Researcher: The target is a type II toxin-antitoxin system VapC family toxin from Mobiluncus: MPENLLPNPKGPIYVIDNSFLVDYLVNENRPELPPEPGTWIAPDLLQLEFISALRSLILSGAMTEEESLNLLDDFFGISLFLFPTTKEQLLRCLTLSHRFTVYDAAYVVLAREMNATLVTHDLRLAREAEKLVEVFTGE

The starting nanobody, numbered sequentially along its chain, is: DVQLVESGGGLVQPGGSLRLSCAASESIFSDNAMAWYRQGPGEQRELVAVITSDGSAIYADSVKGRFTISRDNAKNMVYLLMSNLRPEDTAVYYCNRPSGGPWGQGTQVTVSS

The two are predicted to dock like this:
Amino acid sequence: MPENLLPNPKGPIYVIDNSFLVDYLVNENRPELPPEPGTWIAPDLLQLEFISALRSLILSGAMTEEESLNLLDDFFGISLFLFPTTKEQLLRCLTLSHRFTVYDAAYVVLAREMNATLVTHDLRLAREAEKLVEVFTGE
Amino acid sequence: DVQLVESGGGLVQPGGSLRLSCAASESIFSDNAMAWYRQGPGEQRELVAVITSDGSAIYADSVKGRFTISRDNAKNMVYLLMSNLRPEDTAVYYCNRPSGGPWGQGTQVTVSS
Repeated sequence: MPENLLPNPKGPIYVIDNSFLVDYLVNENRPELPPEPGTWIAPDLLQLEFISALRSLILSGAMTEEESLNLLDDFFGISLFLFPTTKEQLLRCLTLSHRFTVYDAAYVVLAREMNATLVTHDLRLAREAEKLVEVFTGE
Repeated sequence: DVQLVESGGGLVQPGGSLRLSCAASESIFSDNAMAWYRQGPGEQRELVAVITSDGSAIYADSVKGRFTISRDNAKNMVYLLMSNLRPEDTAVYYCNRPSGGPWGQGTQVTVSS
């Protein structure tokens, strides 16, 4: 594992989303990371979003099935804590329906509860989320 | 209004157990994850365990399997049950929301023969 991706119990907590994860694992250029090493977390829905992105790359011809299986192994090799979906989390997601899709709200709700920085490359999500939580986009 | 009060620390032999308690103000506790941190002599404060408001928990590798975090949402209380204690667990233990501040006074845990 890259040194700056290891758990750091002395550092902050980061919620990562799929846009960051895809750039981190699929693109050979490593994205800009937050300057302070920390602990990475996400809602468990990230797993399905990542697979959906790989499926799109396979269907477009940009990726083989074998390459996608290797990337899935890489995903499970990173130090990332996945949080299960609960009724309380879902109810909180619905309170944000006027600002976010339910899928985006899941990341924002987790970041808010954990006092974590949301790490995302989705600038539309970042602009709405920064009204509620700390956000890192690399810019 | 007192924001965070840790208690339950003490002197214990290696292999022993302690249960720490944290009383938190509603503004810190309500709808937030809560965490235990510890700070050894000359060291930076480090995260030990986190528990979400609905009871999901994560632990630092150094304490996984030995420590259990829990919470009582009706009483705004957080607990840390420490088992099989080792000298390296010696530290002042603090509770807070993750990456929070200001801090309470903490509670000293000393593991020594």

Modeller: Every structure and binding outcome here comes from prediction, not measurement.

Researcher: The first trial changes the binder's I to T at position 28 in CDR1 and S to Q at position 99 in CDR3. I28 has no steady target contact, while S99's backbone hydrogen-bonds to target N115. What happens?

Modeller: The variant ranks far lower and has no reliable pose. Either mutation could be responsible.

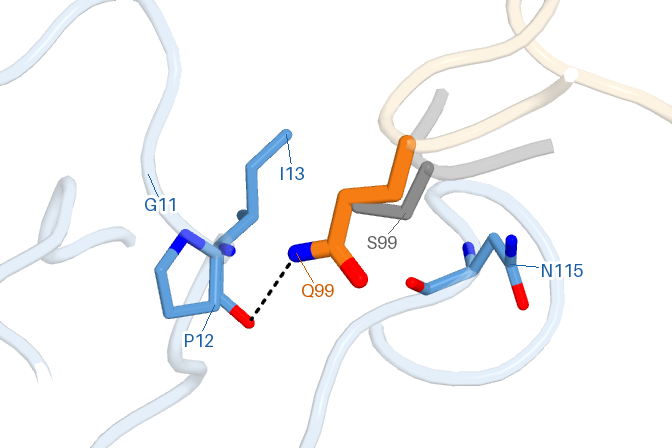
S to Q at position 99 near target P12, I13 and N115, with the old side chain gray, the new orange and target residues blue. Each close-up shows one of several predicted models, with close polar atoms joined by dashes; the discussion ignores those that don't recur across predictions.

Researcher: What about V to A at position 50 and D to I at position 54, in CDR2? V50 rests against target M114; D54 hydrogen-bonds to target T86 and lies against E88.

Modeller: It is much less likely to bind, by the model. Its placement is uncertain, but alanine may leave a gap, and isoleucine's side chain cannot hydrogen-bond.

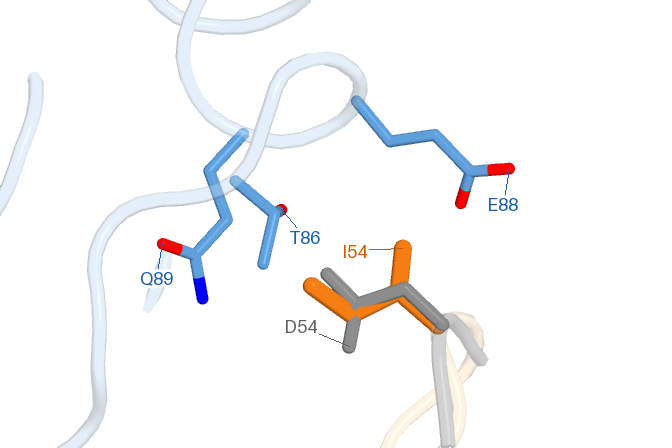
D to I at position 54, overlaid on the earlier pose near target T86 and E88.

Researcher: And D to N at position 54, beside target T86 and E88, with S to I at position 56, which touches target F83?

Modeller: This underperforms badly in silico, with no dependable pose. Asparagine removes a negative charge near the target's acidic E88, but any relief appears outweighed.

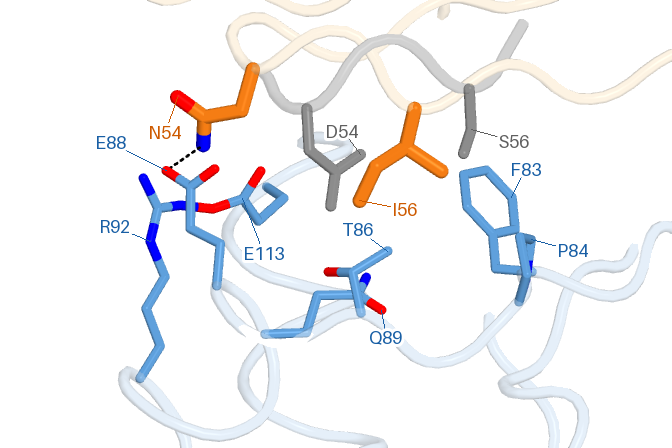
D to N at position 54 and S to I at position 56, near target F83, T86 and E88.

Researcher: Next come T to M at position 52 and I to T at position 58, in CDR2. T52 contacts target F83 and E113; I58 meets target F81 and F83.

Modeller: The pair is expected to reduce affinity sharply. No clear pose emerges; methionine might crowd the site, while threonine offers the aromatic rings less nonpolar surface.

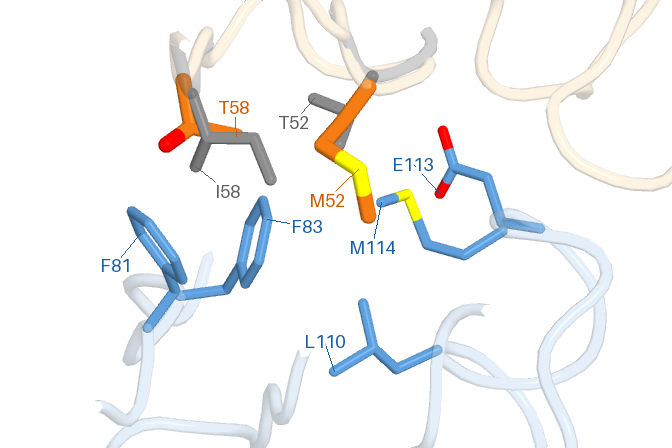
T to M at position 52 and I to T at position 58, overlaid near target F81, F83 and E113.

Researcher: Take I to A at position 58, by those rings, and P to A at position 98 in CDR3. P98 touches target I13 and M114, and its backbone bonds to N115.

Modeller: That ranks lower. In a shifted pose, A58 still meets both rings, but A98 keeps only target M114. Binder L47, V50 and A60 gain ring contacts, apparently without compensating for the smaller side chains.

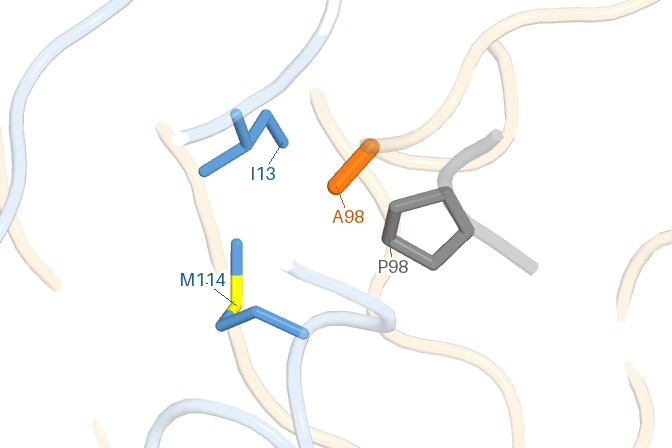
P to A at position 98, near target I13 and M114.

Researcher: How about N to K at position 32 in CDR1 and T to N at position 52? N32 grazes target E113, which T52 also contacts.

Modeller: Binding becomes far less likely, by the model, and the pose is unresolved. Threonine's compact, branched shape may matter, though its loss is not isolated.

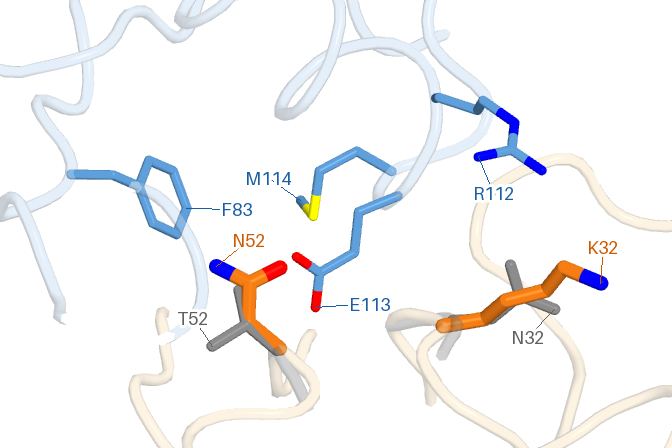
N to K at position 32 and T to N at position 52, overlaid near target F83 and E113.

Researcher: Consider Y to F at position 59 in CDR2, which brushes target F81, and P to Q at position 98, against target I13 and M114.

Modeller: It ranks much lower, without a trustworthy pose. Losing proline's rigid ring could loosen CDR3, but the missing tyrosine hydroxyl may contribute.

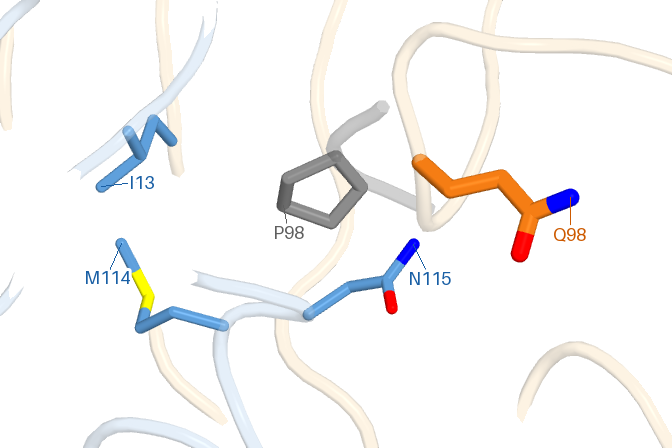
P to Q at position 98, overlaid near target I13, M114 and N115.

Researcher: What of N to D at position 32, skimming target E113, and D to K at position 54, bonded to target T86?

Modeller: A large drop in affinity is expected, and no pose is convincing. Lysine might complement target E88, but the new aspartate could repel target E113.

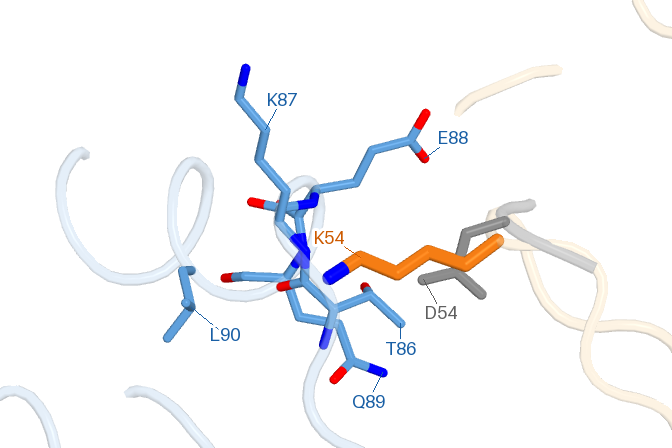
D to K at position 54, overlaid near target T86 and E88.

Researcher: Now S to Q at position 99, whose backbone bonds to target N115, comes with G to D at position 101, a CDR3 site without steady contact.

Modeller: This outperforms the start in silico and becomes the best design so far. Q99 keeps that bond, lies against target P12 and I13, and hydrogen-bonds to the backbones of I13 and N115. D101 makes no steady contact. Glutamine's reach plausibly helps, though the mutations are not separated.

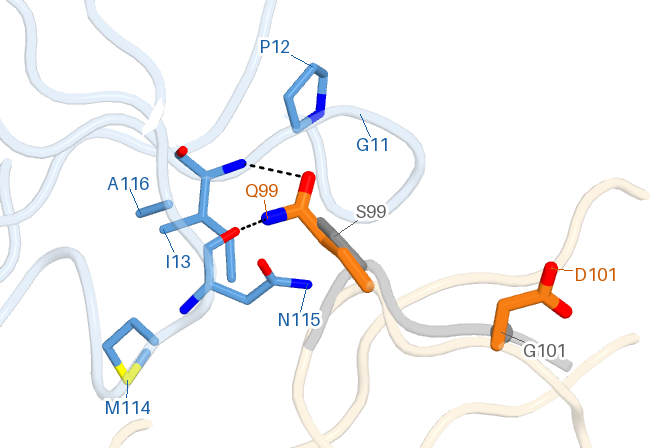
S to Q at position 99 and G to D at position 101, with target P12, I13 and N115.

Researcher: Keeping both, what about T to G at position 52, against target F83 and E113, and G to P at position 100 in CDR3, grazing target N115?

Modeller: The design ranks far lower and cannot be placed reliably. Glycine removes a contacting side chain, and proline may distort CDR3.

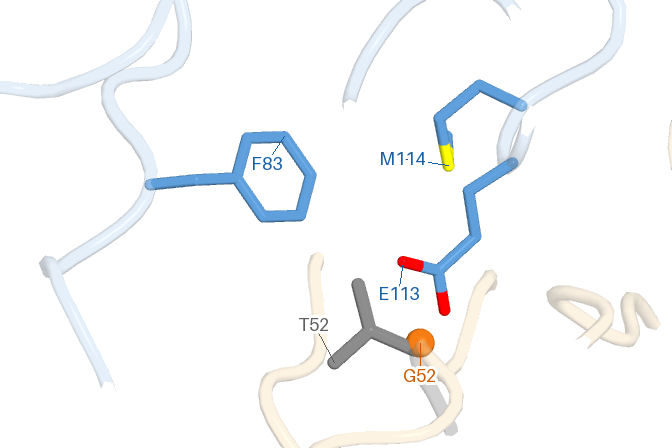
T to G at position 52, overlaid near target F83 and E113.

Researcher: And I to T at position 28, without steady contact, plus I to W at position 58, on target F81 and F83?

Modeller: It underperforms heavily in silico. W58 meets target T39 and F81, while T28 still lacks steady contact. Binder A33 loses its backbone bond to target E113, and binder E46 its salt bridge to target K10. Both variants carrying T28 fare poorly, so it may disturb CDR1.

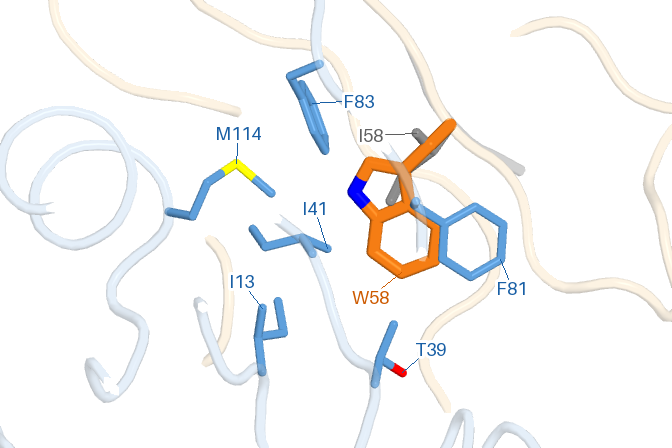
I to W at position 58, near target T39, F81 and F83.

Researcher: How do N to S at position 32 and T to D at position 52 fare? Both old residues touch target E113, N32 only lightly.

Modeller: The model makes binding much less likely, with no settled pose. An aspartate could be repelled by that glutamate.

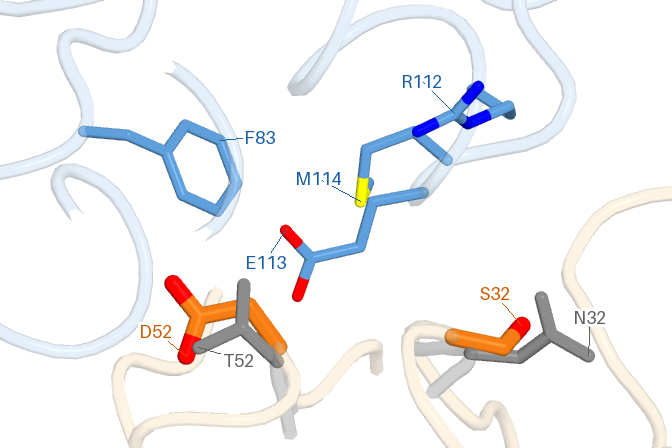
N to S at position 32 and T to D at position 52, near target F83 and E113.

Researcher: Suppose D to E at position 31 in CDR1 accompanies I to W at position 58. D31 forms a salt bridge with target R92; I58 contacts target F81 and F83.

Modeller: This is expected to enhance affinity greatly and becomes the best design so far. W58 again meets target T39 and F81, where its broad ring may fit well. E31 only brushes target R92 and E113, and binder E46 loses its salt bridge, so contacts do not fully explain the gain. Tryptophan's earlier poor showing may reflect its partner, T28.

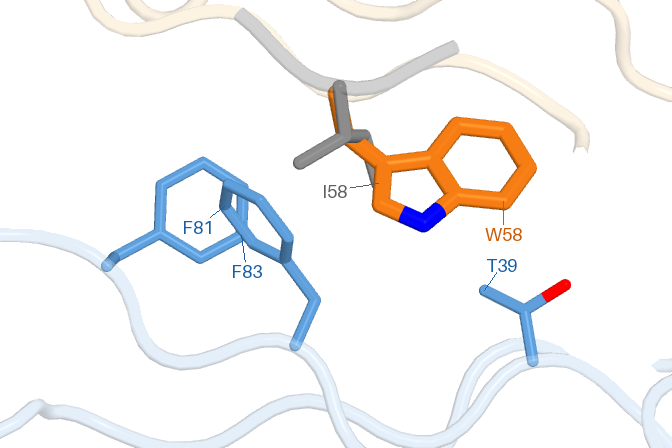
I to W at position 58, with target T39, F81 and F83.

Researcher: From there, take N to D at position 32, grazing target E113, and R to I at position 97 in CDR3, against target N115.

Modeller: It ranks far lower, its pose uncertain. Charge repulsion is again possible, and isoleucine may suit the target's polar N115 poorly.

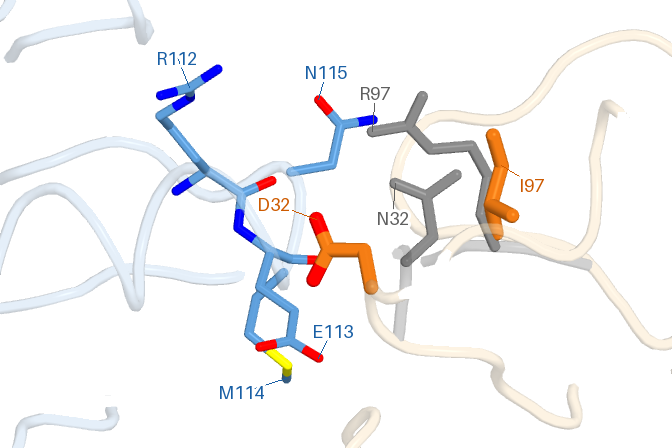
N to D at position 32 and R to I at position 97, overlaid near target E113 and N115.

Researcher: What about W to A at position 58, on target T39 and F81, and P to A at position 98, contacting target M114 and N115?

Modeller: That underperforms by a wide margin in silico. The binder shifts: A58 meets target F81 and F83, A98 hardly reaches I13 and M114, and binder A33 loses its backbone bond. Alanines may be too small to hold the pose.

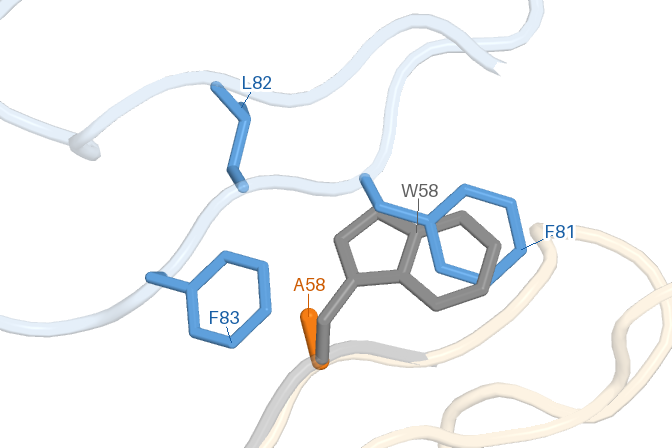
W to A at position 58 near target F81 and F83, with the old binder overlaid on the new pose.

Researcher: Next are E to D at position 31, brushing target R92 and E113, and A to Y at position 33 in CDR1, bonded backbone to backbone with target E113.

Modeller: Predicted affinity falls steeply, and no pose is dependable. Tyrosine is probably too bulky where the backbones approach so closely.

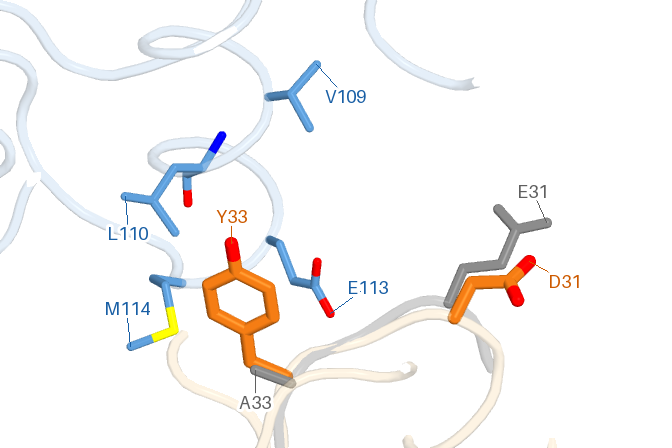
E to D at position 31 and A to Y at position 33, overlaid near target E113 and M114.

Researcher: And E to D at position 31, by target R92, with Q to S at position 99, which contacts target P12, I13 and N115?

Modeller: This ranks lower. D31 regains its salt bridge, as does binder E46, but S99 keeps only the backbone bond to target N115. The bridges apparently do not make up for glutamine's lost contacts.

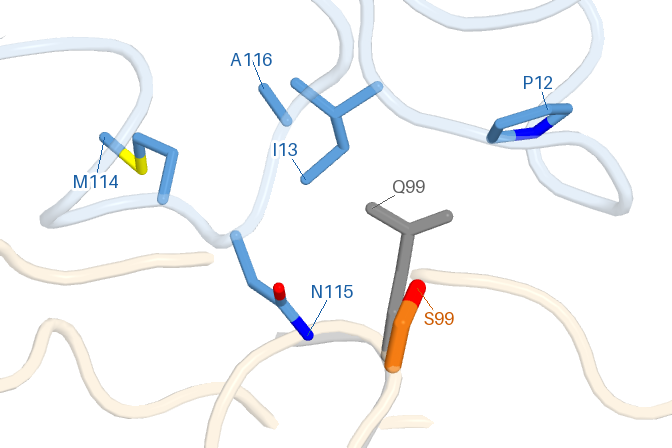
Q to S at position 99, near target P12, I13 and N115.

Researcher: How about V to T at position 50 and P to S at position 98? Both old residues rest against target M114, and P98's backbone bonds to target N115.

Modeller: The variant is far less likely to bind, by the model, and its placement is unclear. Two new hydroxyl groups may suit the target's nonpolar M114 poorly, and serine lacks proline's rigidity, though neither mutation is isolated.

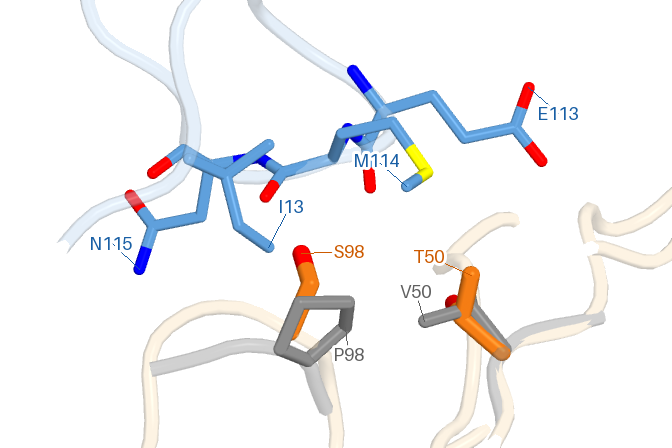
V to T at position 50 and P to S at position 98, overlaid near target I13, M114 and N115.

Researcher: Which design is best overall?

Modeller: The one carrying E31, W58, Q99 and D101, which ranks far higher than the start and has a confidently predicted interface: DVQLVESGGGLVQPGGSLRLSCAASESIFSENAMAWYRQGPGEQRELVAVITSDGSAWYADSVKGRFTISRDNAKNMVYLLMSNLRPEDTAVYYCNRPQGDPWGQGTQVTVSS

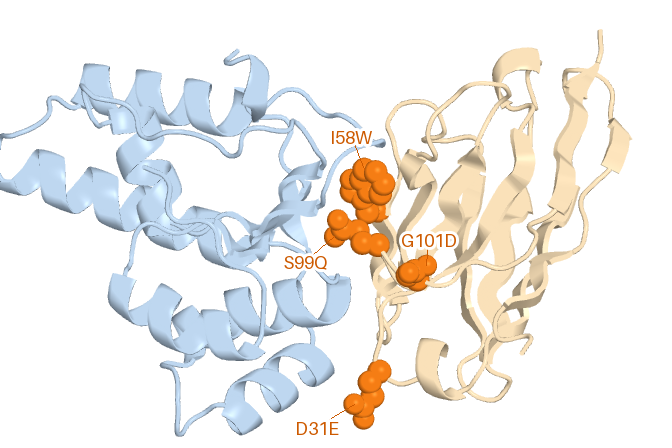
The final complex, with the target pale blue, the binder pale orange and mutated side chains as orange spheres.

Researcher: What does this target want from a binder?

Modeller: The predictions favor a broad aromatic at binder position 58 against target T39 and F81, and a long polar side chain at 99 reaching target P12, I13 and N115. These arrive with binder E31 and D101 respectively, so credit is shared.

They also favor keeping small A33 and compact T52 against target E113, nonpolar V50 and P98 on target M114, and hydrogen bonds from S53 to target R92 and E113 and from D54 to target T86. Binder framework residues E43, Q44, E46 and L47 hold the target's P9 and K10 loop.

The paired mutations suggest avoiding bulk at 33, small residues at 58, threonine at 28, and replacement of the binder's N32, V50, T52, D54 or P98.